The target was a sigma-70 family RNA polymerase sigma factor from Acidimicrobiales.

Target sequence: MPHTSASDRTPTVDVRQPHQAGAHAYHHDGPDRGQLWQTHARDLTQFASLLVGPHDAPDVVSIAFHRVMTVIDSGRAPTNIRGYLMRTVANVATDQRRSARRRQARDLHAVARAADRGESSGPERSALGVDLRRAVADLSVQQRAVIYFTYWEDLDSRQVADLLDIAPATVRRHLARARLHLRRELS

Starting minibinder: MDEAFRAFLLALLVFILEPDDDDDDDDDDDEDEVEEALKKAIEKNSDNEEDSRRLRRLLRRFRRRRRR

Co-folded model of the target and the binder:
């Protein structure tokens, strides 16, 4: 059983290409780009929408997806493609937040107001939702990412740390600071 | 995508209400409100298995906290 060197490696992939791949492209060492998009686009967009709002999320996802596909095409496919995609979204979102300061947080406030008009409109729920959305808009991209993975994805602090390439102590610090901030905003 | 953002906001409510070690007195009105919101979100996301599973997990985590 032949084995490729680890220094430039992608794992050996069984490339028995029946027909469709042989006629079109030169990028079939791993999963098809279309398959990766269909598998991950919803989660990436959901995550990006939290980080930068729904208006900017498609651009963030498109940039992140393109960056990861470029890495895969160069033969450096990561072992955990989903984790790499998510981290790349967070990195692009961080860069976007610097640029978006000039556009203000107007887009995030518009999303918060639109969500307040939900179908199950109790007065108390409407007020709670507005305050919470405003408080979330003040959190950093990394704080939002840590919360997303901890509670939405149910990852522990080590798993979040590995995914985001930060120390586990930093993950715990982000959670503590975000919790304090959100509690103050809702008091 | 409104439903995904709304579901995440409900997750933040669970996060915020997660007690410190010595939290003995809960505000029952707010916790009832959060629990009902989670139940409604599960119904609204019933056509998305992954989101529904995440919301049900959050509801279980929230209930375990309340019952302590």
């Amino acid at each position: 059983m032949p084995h490729t060197s680890a220094s430039d490696r992608t794992p050996t992939v069984d490339v028995r290409q029946p027909h469709q791949a042989g006629a079109h492209a030169y990028h079939h060492d791993g999963p098809d780009r279309g398959q990766l998009w269909q598998t991950h686009a919803r989660d990436l967009t959901q995550f990006a929408s939290l980080l930068v709002g729904p208006h900017d999320a498609p651009d963030v996802v498109s940039i992140a997806f393109h960056r990861v596909m470029t890495v895969i095409d160069s033969g450096r496919a990561p072992t955990n493609i989903r984790g790499y995609l998510m981290r790349t979204v967070a990195n692009v979102a961080t860069d976007q937040r610097r640029s978006a300061r000039r556009r203000q947080a107007r887009d995030l406030h518009a999303v918060a107001r639109a969500a307040d008009r939900g179908e199950s409109s109790g007065p108390e729920r409407s007020a709670l939702g507005v305050d919470l959305r405003r408080a979330v808009a003040d959190l950093s991209v990394q704080q939002r990412a840590v919360i997303y993975f901890t509670y939405w994805e149910d990852l522990d602090s080590r798993q979040v740390a590995d995914l985001l390439d930060i120390a586990p102590a930093t993950v715990r610090r982000h959670l503590a600071r975000a919790r304090l901030h959100l509690r103050r905003e809702l008091s | 995508m409104d439903e995904a953002f709304r579901a995440f906001l409900l997750a933040l409510l669970v996060f915020i209400l997660e007690p410190d070690d010595d939290d003995d007195d809960d505000d029952d009105d707010d916790e009832d409100e959060v629990e009902e919101a989670l139940k409604k979100a599960i119904e609204k996301n019933s056509d998305n298995e992954e989101d529904s599973r995440r919301l049900r997990r959050l509801l279980r985590r929230f209930r375990r906290r309340r019952r302590r």

All structures and binding changes described here are a computational model's predictions, not experimental observations.

Round 1 swapped the binder's Asp51 to Phe. The aspartate, in helix 3, had formed a salt bridge with the target's Arg42, hydrogen-bonded to Gln46 and leaned on Trp152. The variant underperformed in silico, so the starting design remained the parent. The complex could not be modelled with confidence, leaving no new contacts to interpret. Losing two polar links may have mattered in this background.

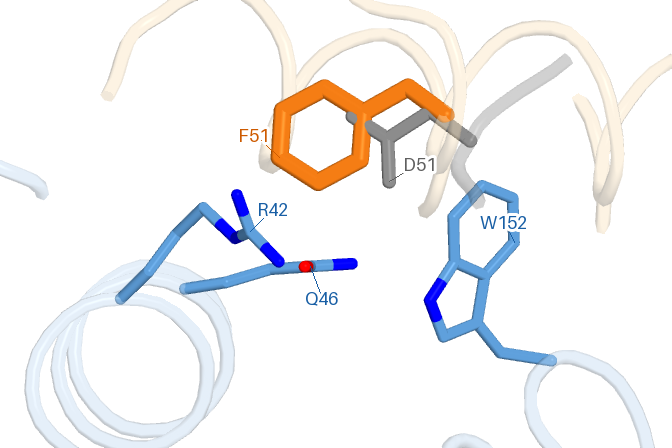
Asp51 to Phe near Arg42, Gln46 and Trp152, with the old side chain gray, the new one orange and target residues blue. Dashes in these pictures mark polar contacts in a single prediction; only those that persist from model to model count as bonds in the text.

Round 2 changed Leu9 to Gln in binder helix 1, where the leucine rested against the target's Leu132. The swap was expected to help and was kept. Glutamine held that contact, while the binder's Val14, Phe15 and Arg61 gained interactions with the target's Tyr151, Arg179 and Asp154, respectively. The benefit may have come from the binder settling differently as a whole.

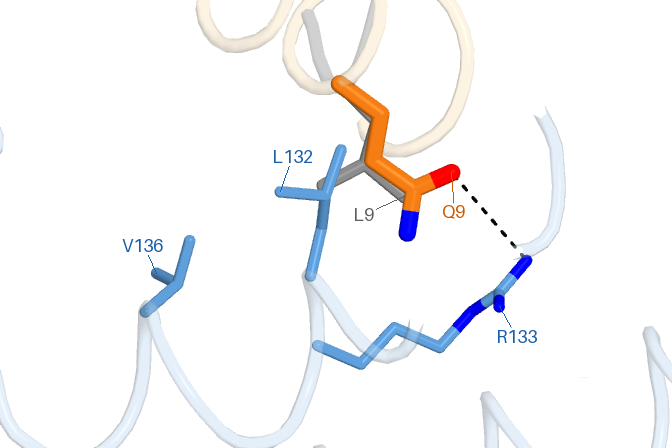
Leu9 to Gln beside the target's Leu132, Arg133 and Val136.

In round 3 the swap was Ala11 to Ile, at a helix 1 position that only grazed the target's Tyr151. This design was superior by the score and became the parent. Isoleucine reached both Tyr151 and Trp152, probably filling space against those rings that a methyl group left empty.

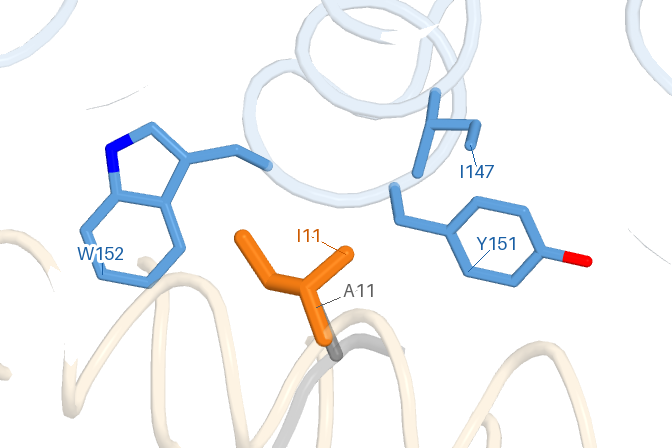
Ala11 to Ile with the target's Ile147, Tyr151 and Trp152.

Round 4 tried Leu13 to Met. The leucine lay against the target's Leu128 and Leu132. The result was about level in silico, and Leu13 stayed. Methionine kept Leu128 but exchanged Leu132 for the loop residues Ser126 and Ala127, apparently an even trade.

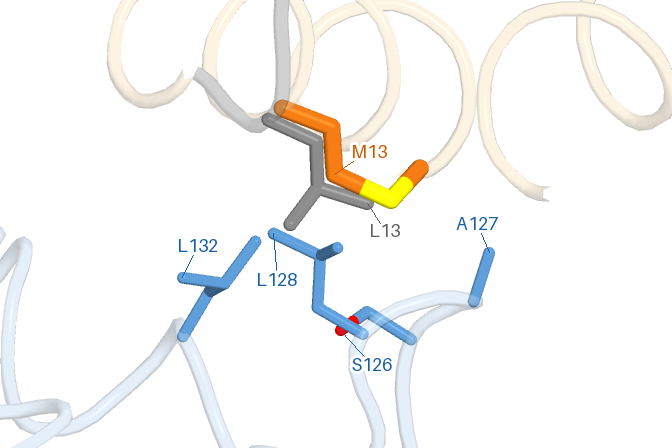
Leu13 to Met among the target's Ser126, Ala127, Leu128 and Leu132.

Round 5 shortened Glu18 to Asp at the end of helix 1. The glutamate packed against and hydrogen-bonded to the target's Tyr151, paired with Arg179, and made a backbone hydrogen bond to Arg183. The swap was expected to hurt and was dropped. Aspartate kept both hydrogen bonds but lost the packing and the salt bridge, suggesting that the same charge with less reach was a poorer fit.

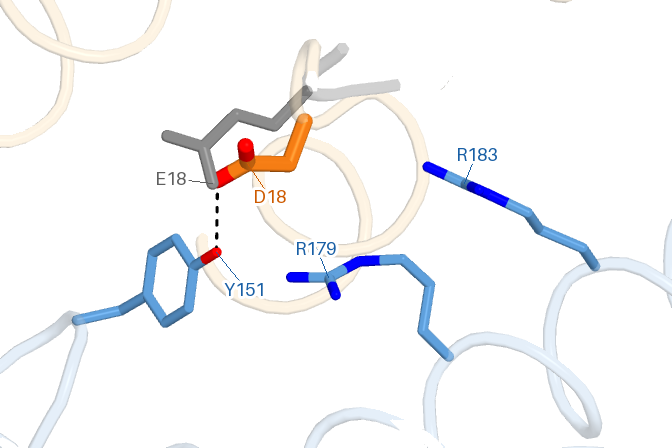
Glu18 to Asp near the target's Tyr151, Arg179 and Arg183.

Round 6 combined Ala4 to Phe with Pro19 to Gly. At opposite ends of helix 1, the alanine just brushed the target's Gln46 and the proline had no lasting contact. The pair outperformed the parent in silico, and both were carried forward. Phe4 lay against the target's Gln46, Tyr148 and Trp152, while Gly19 took over the backbone hydrogen bond to Arg183 from the binder's Glu18. Added aromatic packing and a freer backbone were both plausible contributors, but neither swap was tested alone.

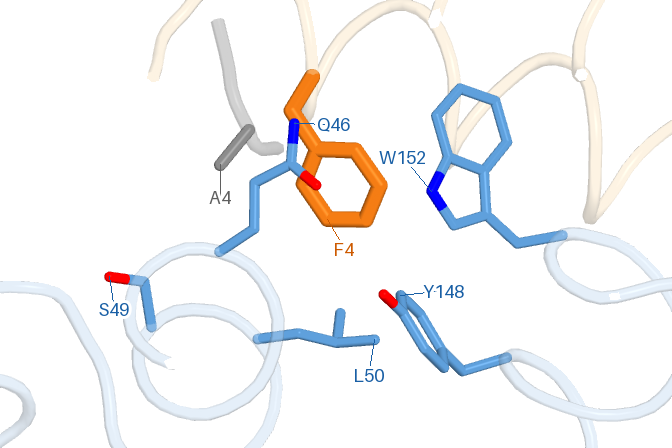
Ala4 to Phe with the target's Gln46, Ser49, Leu50, Tyr148 and Trp152.

Round 7 paired Ile16 to Gln with Ala37 to Phe. Ile16 sat against the target's Leu182 and Leu186, its backbone bonded to Arg183, while Ala37 in helix 2 skimmed Ala127. The combination was inferior by the score and was discarded. Gln16 made only glancing contacts, Phe37 found no stable partner, and the binder's Leu12 lost the target's Leu132. A polar amide facing two leucines was a likely cost, though Phe37 could have contributed.

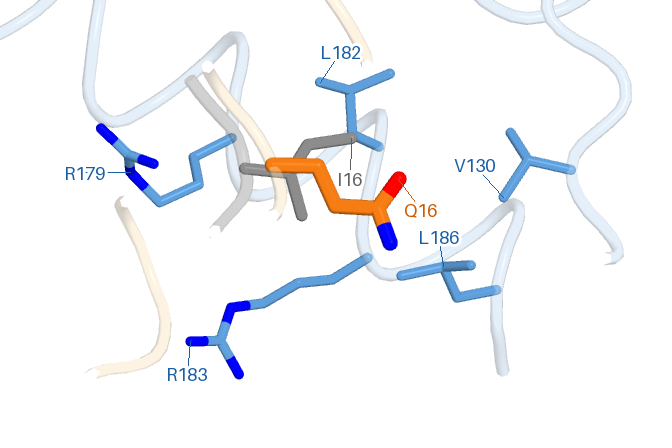
Ile16 to Gln near the target's Leu182, Arg183 and Leu186.

Round 8 returned to Glu18 to Asp, now in a parent whose glutamate only packed against and hydrogen-bonded to the target's Tyr151. It underperformed in silico, and Glu18 stayed. Aspartate preserved both interactions, but the binder's Phe4 moved from the target's Tyr148 and Trp152 to Ser49 and Leu50, and Phe8 lost Ile147. A lost salt bridge could not explain this result; perhaps the shorter side chain shifted the helix.

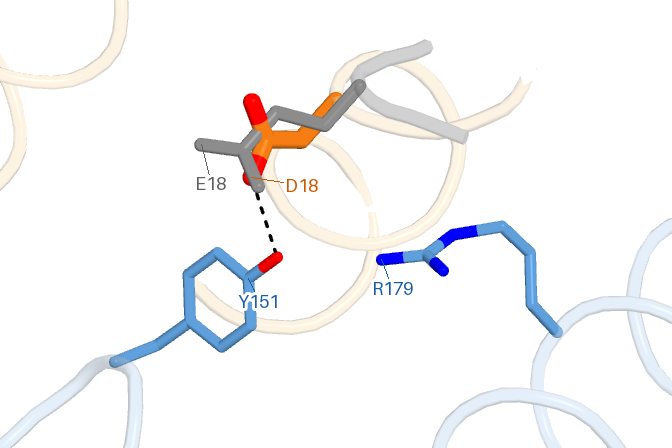
Glu18 to Asp beside the target's Tyr151 and Arg179.

Round 9 enlarged Phe8 to Trp in helix 1, where the phenyl ring touched the target's Leu50 and Ile147. This was expected to make little difference, and the parent stood. Tryptophan added the target's Tyr148, and the binder's Glu18 regained its salt bridge to Arg179, but the extra contacts brought no evident benefit.

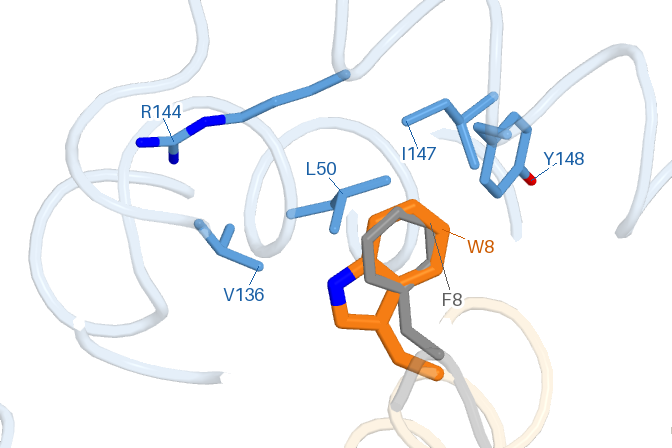
Phe8 to Trp among the target's Leu50, Val136, Arg144, Ile147 and Tyr148.

Round 10 made two helix 1 swaps, Arg6 to Thr and Phe15 to Ala. Arg6 had no regular partner, whereas Phe15 nestled among the target's Ile147, Tyr151, Leu175, Ala178, Arg179 and Leu182. The design was far inferior by the score and was rejected. Ala15 retained only Tyr151 and a backbone hydrogen bond to Arg179, and Thr6 stayed off the interface. Emptying a largely hydrophobic pocket was the likeliest cause, although the swaps were not separated.

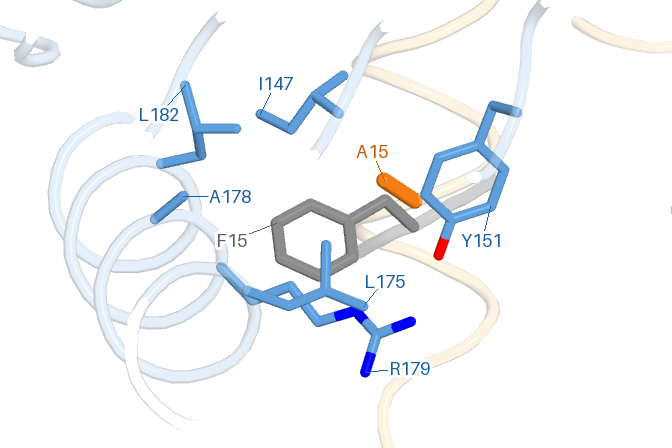
Phe15 to Ala amid the target's Ile147, Tyr151, Leu175, Ala178, Arg179 and Leu182.

Round 11 put Phe4 to Met together with Asp51 to Phe. Phe4 touched the target's Gln46, Tyr148 and Trp152, and Asp51 still engaged Arg42, Gln46 and Trp152. The pair was expected to help and became the new parent. Met4 kept the same partners, while Phe51 kept only Trp152. The binder's Phe5, Phe8 and Leu12 gained the target's Leu108, Arg144 and Val136, respectively. Since Phe51 had been unfavorable in round 1, its effect seemed to depend on context. Flexible methionine may have made room for it, but the credit could not be divided.

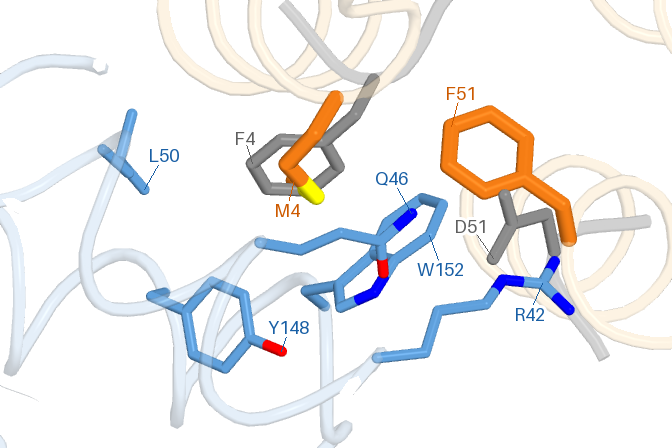
Phe4 to Met and Asp51 to Phe near the target's Arg42, Gln46, Leu50, Tyr148 and Trp152.

Round 12 tested Ile16 to Leu with Ala37 to Gln. Ile16 still contacted the target's Leu182, Arg183 and Leu186, and Ala37 had no persistent contact. The score rated the design roughly equal, so neither swap was kept. Leu16 packed against the target's Leu128, Leu182 and Arg183, while Gln37 remained unengaged. Read alongside round 7, this suggested that position 16 needed hydrophobic character more than one exact shape.

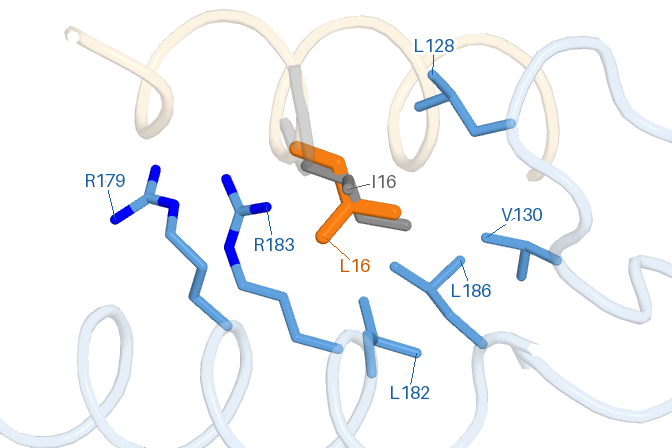
Ile16 to Leu with the target's Leu128, Leu182, Arg183 and Leu186.

Round 13 reversed a charge with Asp28 to Lys, at a helix 2 position lacking any consistent target contact. It roughly tied with the parent in silico and was left out. Lysine found no partner either, which probably explained the indifference.

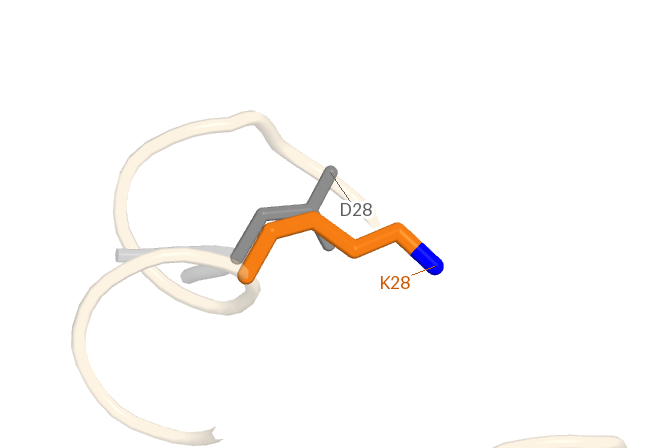
Asp28 to Lys, with no target residue near enough to draw.

Round 14 joined Phe8 to Trp with Asp30 to Glu. Phe8 was now surrounded by the target's Leu50, Val136, Arg144, Ile147 and Tyr148, and Asp30 in helix 2 touched Leu128. Together the swaps were expected to hurt, and both were dropped. Trp8 lost Arg144 and Tyr148, Glu30 let go of Leu128, and the binder's Phe5 and Leu12 also lost packing. The larger ring may have fitted this parent less well, but either swap could have been responsible.

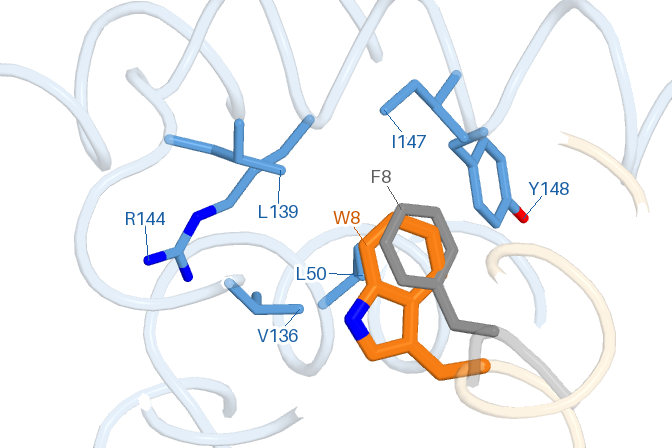
Phe8 to Trp near the target's Leu50, Val136, Arg144, Ile147 and Tyr148.

Round 15 coupled Phe8 to Trp with Glu18 to Asp. Phe8 occupied the same pocket, and Glu18 held the target's Tyr151. The variant underperformed in silico, leaving the parent unchanged. Asp18 kept Tyr151, but Trp8 lost the target's Val136 and Tyr148, and the binder's Met4, Ile11 and Leu12 each gave up a contact. Asp18 had already been unfavorable alone, so tryptophan's share was unclear.

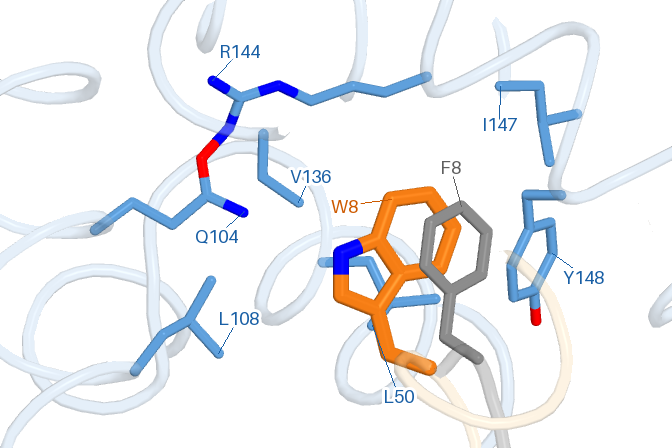
Phe8 to Trp with the target's Leu50, Val136, Arg144, Ile147 and Tyr148.

The best design came from round 11 and carried Met4, Gln9, Ile11, Gly19 and Phe51. It was far superior to the start by the score, with a confidently predicted interface.

Final sequence: MDEMFRAFQLILLVFILEGDDDDDDDDDDDEDEVEEALKKAIEKNSDNEEFSRRLRRLLRRFRRRRRR

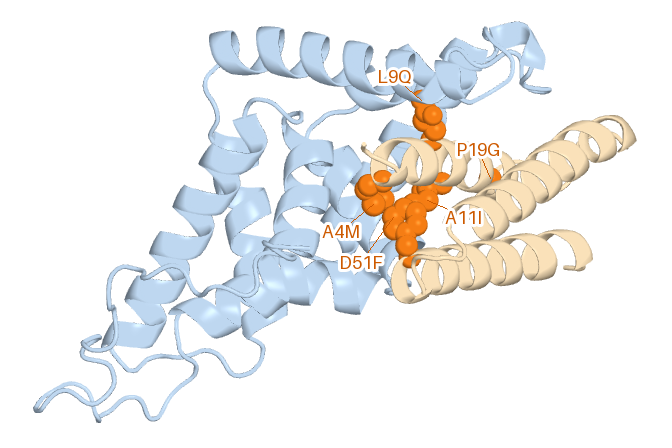
The final complex, with the target pale blue, the binder pale orange and the changed side chains as orange spheres.

For this target, the predictions favored a largely hydrophobic face on binder helix 1. Phe15 filled the pocket between the target's Ile147, Tyr151, Leu175 and Leu182, while Phe8 and Leu12 covered the neighboring patch around Val136. Position 16 suited Ile or Leu against the target's Leu182, and position 13 accepted Leu or Met. The target's Tyr151 and Trp152 rewarded nonpolar bulk at binder position 11, and Met4 and Phe51 were favored together around Trp152.

The favored polar residues were Gln9, which ended up hydrogen-bonded to the backbone of the target's Leu132, and the full-length Glu18 against Tyr151. In helix 3, the binder's Arg54 and Arg61 paired with the target's Glu153 and Asp154. The predictions argued against Asp at 18 and against Phe51 alone in the starting design, and, from paired swaps only, against a small residue at 15 or a polar one at 16. Trp at 8 offered no predicted gain over Phe.